Side-chain recognition in a minibinder for a Thermoflavimicrobium cupredoxin-like protein

The target was a cupredoxin-like domain-containing protein from Thermoflavimicrobium, and the sequence used may represent a single domain of it.

Target sequence: MKKWVISLVTMLSLFAFSTSTYADSHHLEMKPGVLELTTGIIAVNQGETLHLIVDYVKGPDFTWKIKGDTGFVVTGKNADANVYLGVPPGNYHLQFSCQSGKCTASGEMSK

The starting design was a 92-residue minibinder: DELFRELKDEELKEFFAKKFGVPVSSVSVTRIRVKEPQSPDLRNAKGAVELYVFPEGKDTVKIIAAVRVGDGEFNLYPVTVKKENGKFTITV

Co-folded model of the target and the binder:
Amino acid sequence: MKKWVISLVTMLSLFAFSTSTYADSHHLEMKPGVLELTTGIIAVNQGETLHLIVDYVKGPDFTWKIKGDTGFVVTGKNADANVYLGVPPGNYHLQFSCQSGKCTASGEMSK
Amino acid sequence: DELFRELKDEELKEFFAKKFGVPVSSVSVTRIRVKEPQSPDLRNAKGAVELYVFPEGKDTVKIIAAVRVGDGEFNLYPVTVKKENGKFTITV
């Protein structure tokens, strides 16, 4: 009974996380002390583009990545962005990384 | 958009081929003339480096250099080229 209940709760948690992360836009704000931030999913259909806005303020090692479930990856470093990216259809998320913990940046990804 | 028209594809290919250590033949230039923000289409990028070249006023050109680092994997480098007093300046 306890093992079966633990498995059921774990399975429900996985399903809940999967369904609750889809949206048409996501916002990130990185302050000093934060090493990594990741958005939920944006589903990109054929003919659609990803609009990426990054406001890079400071930090020696700020990186943004857009990752698709098809294996498609786009990366930028230490720079502002305001671009409409043509990418293959798929499920995409935006990740901010800063290994130093000394970065300040914000951003939004939308379709 | 005087600078945008003045810059030659061959000059851009030579500069970025040297910068990224690739053959000139593996650098492609795509010129984009739109009202909206920069719109690189990575679905159709073919070379080791794809340069997306955008006009920005009379004496400025914006370039996104998309460097292929794997199948479906790109690093984007924003570059600004300005012409001032008959000289051009490249900021990476």
């Amino acid at each position: 009974m306890k093992k079966w209940v633990i498995s059921l709760v774990t399975m429900l948690s996985l399903f809940a996380f999967s369904t609750s992360t889809y949206a048409d836009s996501h916002h990130l704000e990185m302050k000093p002390g934060v090493l990594e931030l990741t958005t939920g999913i944006i589903a990109v259909n054929q003919g659609e583009t990803l609009h990426l806005i990054v406001d890079y303020v400071k930090g020696p090692d700020f990186t943004w990545k857009i990752k698709g479930d098809t294996g498609f990856v786009v990366t930028g470093k230490n720079a502002d962005a305001n671009v409409y990216l043509g990418v293959p259809p798929g499920n995409y998320h935006l990740q901010f990384s800063c290994q130093s913990g000394k970065c300040t940046a914000s951003g939004e990804m939308s379709k | 958009d005087e600078l945008f028209r003045e810059l030659k594809d061959e000059e851009l290919k030579e500069f970025f081929a040297k910068k990224f250590g690739v053959p000139v033949s593996s650098v492609s230039v795509t010129r984009i003339r739109v009202k909206e923000p920069q719109s690189p289409d990575l679905r159709n990028a073919k070379g080791a480096v794809e340069l997306y070249v955008f006009p920005e006023g009379k004496d400025t050109v914006k370039i996104i250099a998309a460097v292929r680092v794997g199948d479906g994997e790109f690093n984007l480098y924003p570059v600004t080229v300005k012409k001032e007093n008959g000289k051009f300046t490249i900021t990476v």

The site lay mainly on two stretches of target strand, Gly71 to Gly76 and Asn82 to Gly86, together with nearby Trp64 and adjoining loop residues. Every structure and every effect described here came from computation rather than measurement.

In the starting model, binder residues 37 to 43 ran along the target's Tyr84 to Pro88, with backbone hydrogen bonds to Tyr84 and Gly86. Binder residues 72 to 78, mostly in the fifth strand, formed similar bonds to the target's Val73 and Thr75. Each candidate was made by swapping one or two binder residues in the template, the best design up to that point, and was compared with it.

Candidate 1. Pro40 to Tyr, in the binder's second strand, lowered predicted affinity. Proline had packed on the target's Leu85 and made a backbone hydrogen bond with Gly86. Tyrosine kept both, reached the target's Val83 and added a backbone bond to Tyr84. These gains did not explain the decline, and proline stayed in the template.

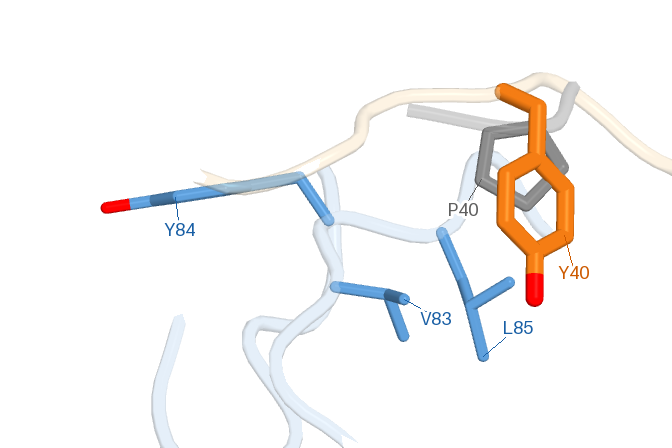
Pro40 to Tyr beside the target's Val83, Tyr84 and Leu85, with the old side chain in gray, the new one in orange and target residues in blue. The close-ups each come from a single predicted structure, whose polar contacts are dashed; only those that persist from model to model count as bonds in the text.

Candidate 2. With Phe74 to Asn, in the fifth strand, predicted affinity fell steeply. The phenylalanine had rested against the target's Phe72 while its backbone bonded to Val73 and Thr75. No reliable binding arrangement emerged for the variant. A small polar amide was probably a poor substitute for a hydrophobic ring beside the paired strands.

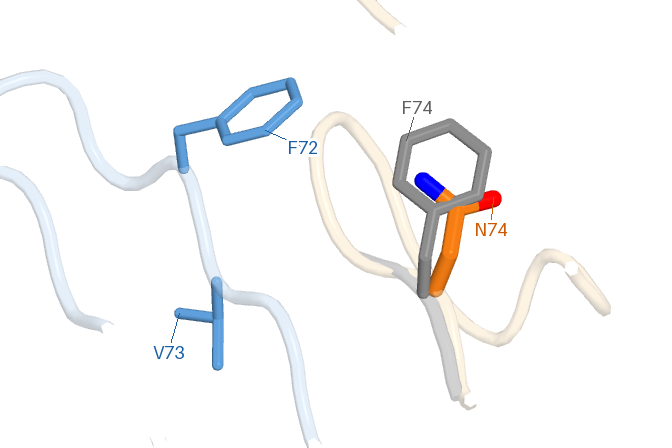
Phe74 to Asn, with the variant overlaid on the earlier pose near the target's Phe72 and Val73.

Candidate 3. Ser39 to Pro, in the second strand, brought a large decrease in predicted affinity. Serine had only grazed the target's Tyr84, whereas proline packed against Thr49, Tyr84 and Leu85. However, the binder's Arg43 lost its backbone bond to the target's Gly86. Proline restricts the backbone and lacks an amide hydrogen, so it may have disturbed the alignment of this segment.

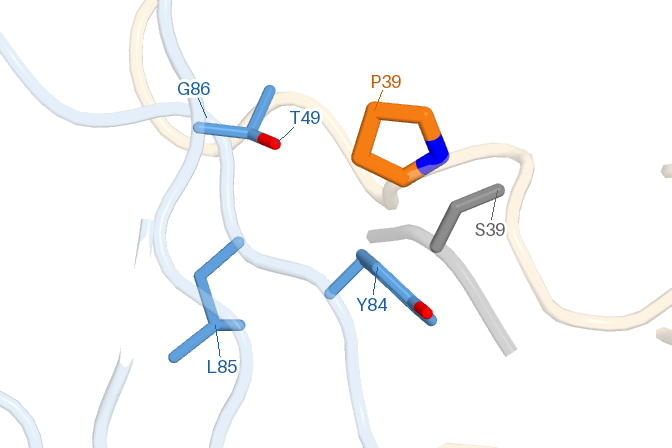
Ser39 to Pro with the target's Thr49, Tyr84, Leu85 and Gly86.

Candidate 4. After Phe74 to Arg, predicted affinity dropped sharply. Arginine preserved the backbone bonds to the target's Val73 and Thr75, but the packing on Phe72 disappeared and the binder shifted on the target. Taken with the asparagine result, this suggested that the position was ill suited to polar or charged groups.

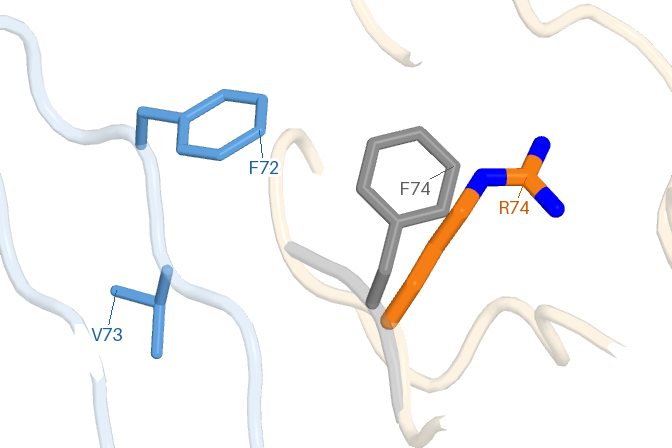
Phe74 to Arg near the target's Phe72 and Val73.

Candidate 5. Gly72 to Asn, in the loop before the fifth strand, increased predicted affinity. Glycine had offered only a backbone hydrogen bond to the target's Val73. Asparagine retained it and also lay against the target's Phe72. The likely benefit was a side chain covering aromatic surface that glycine could not reach. This candidate became the template.

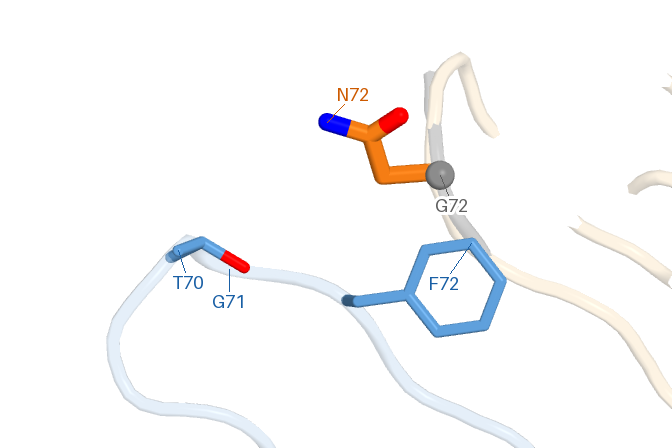
Gly72 to Asn beside the target's Thr70, Gly71 and Phe72.

Candidate 6. Predicted affinity fell substantially on swapping Leu76 to Ser in the fifth strand. Leucine had packed on the target's Trp64 and Val74, with a backbone bond to Thr75. Serine kept the bond and the Trp64 contact but lost Val74. The binder's Leu42 also lost the target's Val74, and its Arg43 no longer bonded to Gly86. Leu76 thus appeared to support a hydrophobic cluster shared by both binding segments.

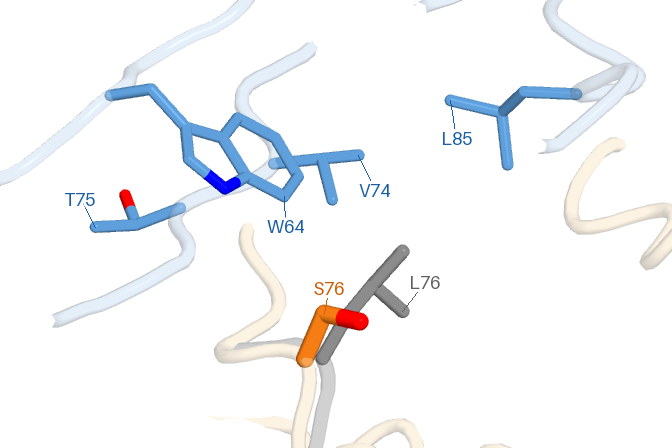
Leu76 to Ser among the target's Trp64, Val74, Thr75 and Leu85.

Candidate 7. Phe74 to Leu and Leu76 to Val, made together, greatly reduced predicted affinity. The original pair had covered the target's Phe72, Trp64 and Val74, and the variant could not be placed on the target with confidence. Both replacements were hydrophobic but smaller, which hinted that reach or shape mattered as well. This candidate alone could not apportion the loss.

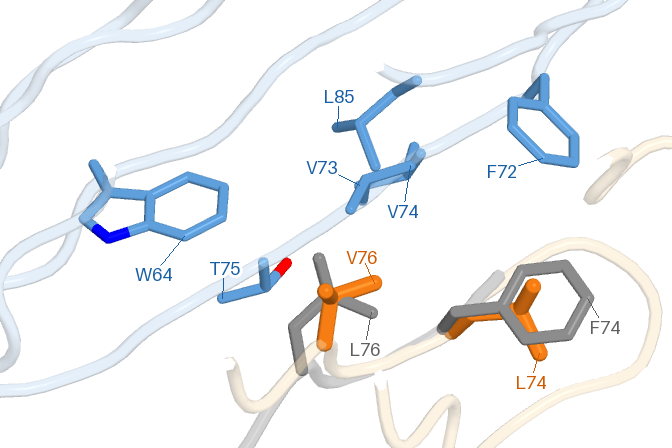
Phe74 to Leu and Leu76 to Val with the target's Trp64, Phe72, Val73, Val74, Thr75 and Leu85.

Candidate 8. Pro40 to Leu, combined with Tyr52 to Phe, raised predicted affinity. Leu40 packed on the target's Val83 as well as Leu85 and bonded to the backbone of both Tyr84 and Gly86. Residue 52, in the third strand, had no consistent target contact before or after. Leucine plausibly helped by supplying the amide hydrogen that proline lacks, along with an aliphatic side chain for an aliphatic patch. Yet tyrosine had made the same contacts without benefit, and neither swap was tested alone. Both entered the template.

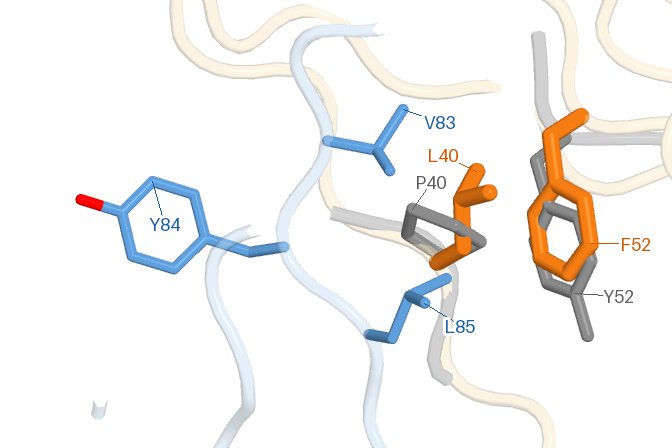
Pro40 to Leu and Tyr52 to Phe, with the target's Val83, Tyr84 and Leu85.

Candidate 9. Leu76 to Lys caused a large fall in predicted affinity. Where leucine had nestled against the target's Trp64 and Val74, lysine left the complex without a dependable model. Its chain was long enough, but burying the terminal charge among nonpolar groups was presumably costly.

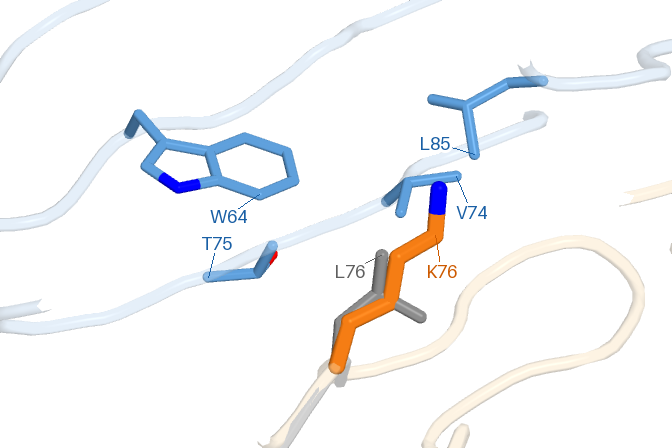
Leu76 to Lys, with the variant overlaid on the earlier pose near the target's Trp64, Val74, Thr75 and Leu85.

Candidate 10. Phe74 to Leu, this time alone, left predicted affinity essentially unchanged. Leucine held the backbone bonds to the target's Val73 and Thr75 but gave up the packing on Phe72, while the binder's Leu42 gained contact with the target's Leu85. Nonpolar character therefore seemed to matter more than the ring. The result also pointed to Val76 as the main liability in candidate 7, although the template had since changed and the two swaps might have interacted. Phe74 was retained.

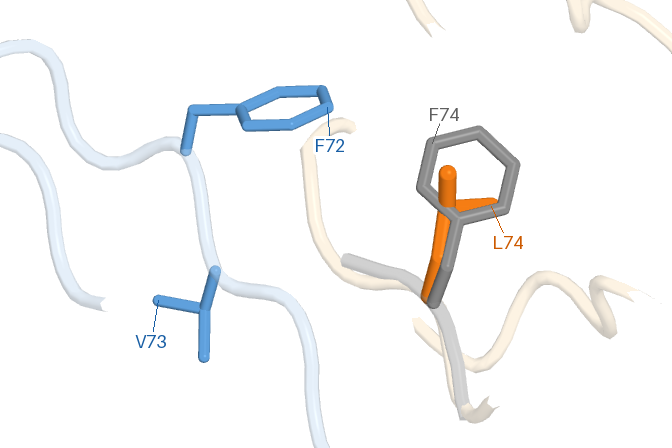
Phe74 to Leu near the target's Phe72 and Val73.

Candidate 11. Predicted affinity decreased greatly with Leu42 to Tyr, in the loop after the second strand. Leucine had packed on the target's Phe72 and Val74 and bonded to the Gly86 backbone. Tyrosine touched Phe72 and Leu85 but not Val74, and both binder residues 42 and 43 lost their bonds to Gly86. The larger ring probably could not settle into the same space without displacing the loop.

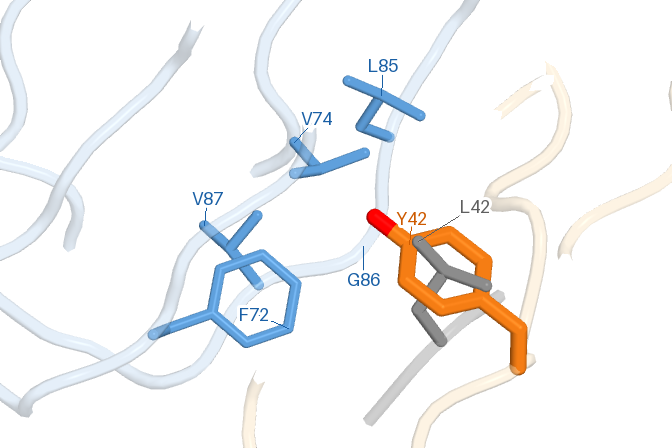
Leu42 to Tyr among the target's Phe72, Val74, Leu85, Gly86 and Val87.

Candidate 12. Ser39 to Leu, together with Val69 to Thr, made little difference to predicted affinity. Leu39 packed on the target's Thr49 and Tyr84, where serine had made only a glancing contact. Residue 69, in the fourth strand, had no lasting contact in either form. The tolerance of leucine supported the idea that proline's backbone constraints, rather than added bulk, had hurt at position 39. Neither swap was carried forward.

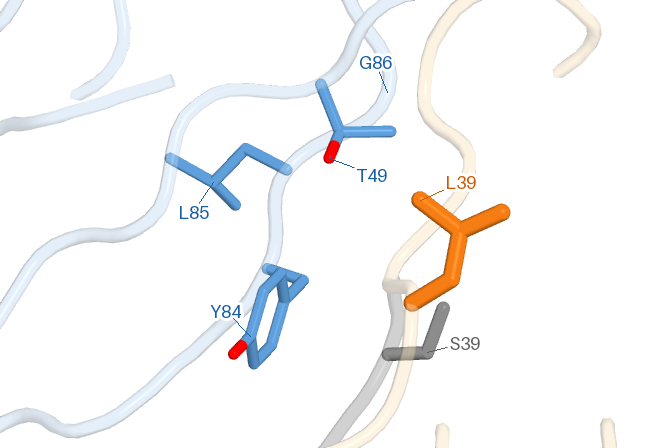
Ser39 to Leu with the target's Thr49, Tyr84, Leu85 and Gly86.

Candidate 13. Leu76 to Gln sent predicted affinity far below that of the template. Like serine, glutamine kept the contact with the target's Trp64 and the backbone bond to Thr75, while both it and the binder's Leu42 lost the target's Val74. Since glutamine is close to leucine in size, the position appeared to need a nonpolar tip as well as sufficient length.

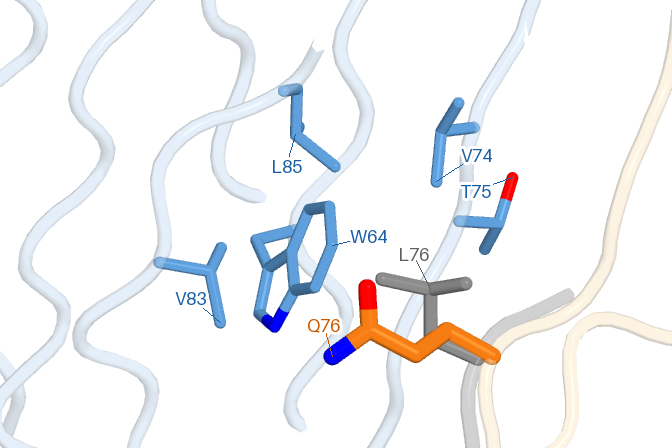
Leu76 to Gln among the target's Trp64, Val74, Thr75, Val83 and Leu85.

Candidate 14. A steep decline in predicted affinity followed Leu42 to Gly. The packing on the target's Phe72 and Val74 vanished, as did the bond to Gly86, and the binder moved to a different position. Its Arg43 also lost the Gly86 bond and its packing on the target's Gly86 and Val87. Removing the side chain and freeing the backbone apparently left the loop without an anchor.

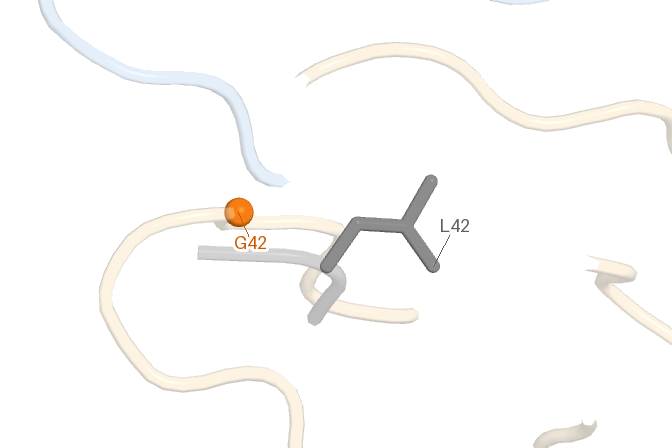
Leu42 to Gly, with the old binder overlaid on the new pose and no target residue near enough to be drawn.

Candidate 15. When Asp41 to Leu was paired with Leu42 to His, predicted affinity fell heavily. Asp41, in the second strand, had just brushed the target's Gly86. The new Leu41 took over the packing on the target's Phe72 and Val74, while His42 made no persistent contact. The binder's Leu40 lost its backbone bonds to Tyr84 and Gly86, and Arg43 lost its bond to Gly86. The segment may have rearranged to bury the new leucine at the expense of strand pairing, though the two swaps could not be judged separately.

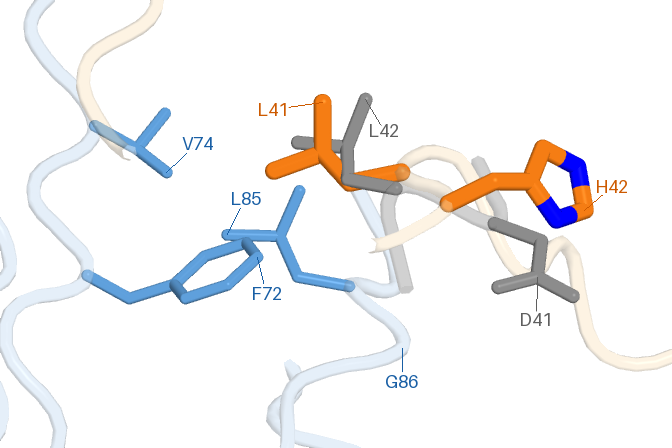
Asp41 to Leu and Leu42 to His with the target's Phe72, Val74, Leu85 and Gly86.

Candidate 16. With Gln38 to Pro, in the loop before the second strand, predicted affinity rose. Proline kept the backbone bond that glutamine had made to the target's Tyr84 and added packing on Val83. Its ring may also have held the loop in a shape suited to binding, an advantage not evident one residue later in the strand. The swap joined the template.

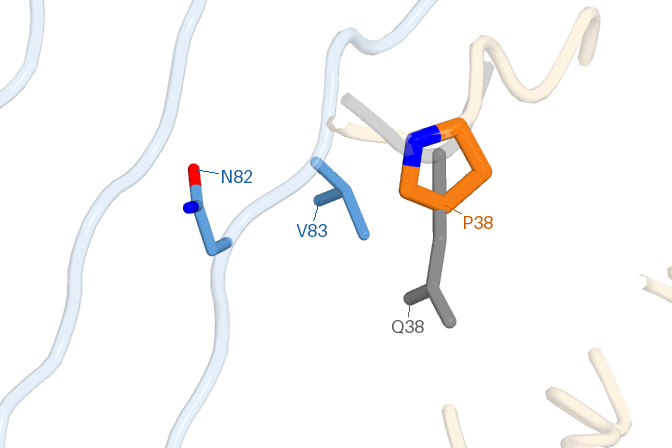
Gln38 to Pro beside the target's Asn82 and Val83.

Candidate 17. Asn72 to Leu, accompanied by Asn75 to Ser, left predicted affinity about level. Leu72 maintained the packing on the target's Phe72 and the backbone bond to Val73, and also touched Gly71. Binder residue 75, in the fifth strand, only skimmed the target's Thr75 in either form. The earlier gain at position 72 thus probably owed more to having a side chain than to the amide itself. The template kept both asparagines.

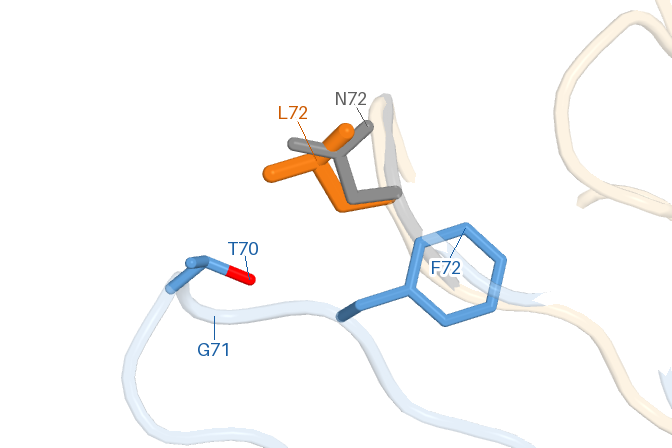
Asn72 to Leu beside the target's Thr70, Gly71 and Phe72.

Candidate 18. Leu40 to Phe decreased predicted affinity. Phenylalanine reproduced the packing on the target's Val83 and Leu85 and both backbone bonds, and the binder's Leu42 gained contact with Leu85. However, the binder's Pro38 lost the target's Val83, and Arg43 lost its bond to Gly86. In light of the tyrosine result, an aromatic ring here seemed too bulky to sit comfortably. Leucine remained.

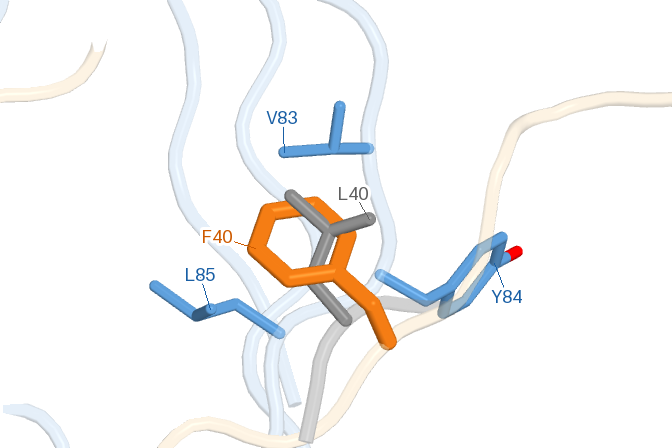
Leu40 to Phe with the target's Val83, Tyr84 and Leu85.

Candidate 19. Predicted affinity held steady with Leu42 to Ile. Isoleucine packed on the target's Phe72 and Val74 and bonded to the Gly86 backbone, just as leucine had. Matching aliphatic volume appeared sufficient despite the different branching, and the template was left as it stood.

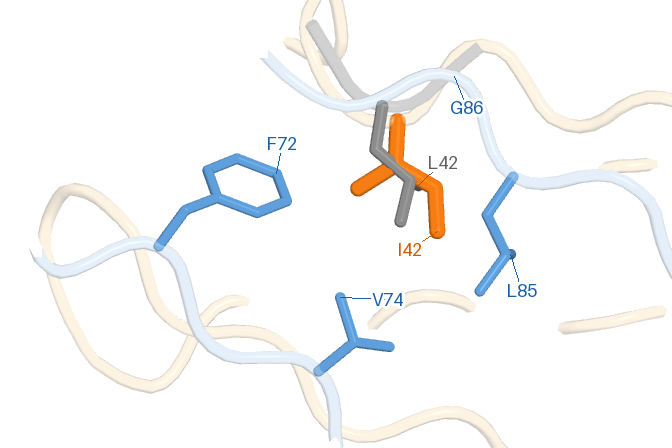
Leu42 to Ile among the target's Phe72, Val74, Leu85 and Gly86.

The best design overall was candidate 16, which carried Gln38 to Pro, Pro40 to Leu, Tyr52 to Phe and Gly72 to Asn. Its predicted affinity was far above that of the starting design, and its interface was modelled with confidence.

Final sequence: DELFRELKDEELKEFFAKKFGVPVSSVSVTRIRVKEPPSLDLRNAKGAVELFVFPEGKDTVKIIAAVRVGDNEFNLYPVTVKKENGKFTITV

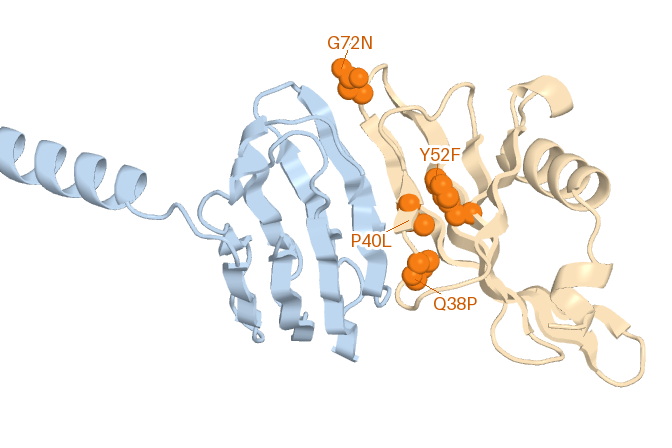
The whole final complex, with the target in pale blue, the binder in pale orange and the side chains that differ from the start as orange spheres.

Overall, the predictions favored a binder that paired its backbone with two target strands and covered the hydrophobic surface between them. Binder residues 38, 40, 42 and 43 supplied hydrogen bonds to the target's Tyr84 and Gly86, and residues 72, 74 and 76 bonded to Val73 and Thr75. Every candidate in which Arg43 was seen to lose its Gly86 bond fell in predicted affinity, even when it gained contacts elsewhere.

Among the binder's side chains, the predictions favored leucine at 76, against the target's Trp64 and Val74, and leucine or isoleucine at 42, against Phe72 and Val74. Position 74 did best with a nonpolar residue, either phenylalanine or leucine. Leucine at 40, adopted alongside Phe52, and proline at 38 suited the patch around the target's Val83 and Leu85. Position 72 benefited from a side chain that reached the target's Phe72, with asparagine preferred to glycine and leucine apparently comparable.

The predictions disfavored polar or charged residues at binder positions 74 and 76, and probably the shorter valine at 76. They also argued against aromatic rings at 40, tyrosine or glycine at 42, moving that leucine to 41 with histidine in its place, and proline at 39. Extra packing appeared useful only when it fitted the available space and left the backbone pairing intact.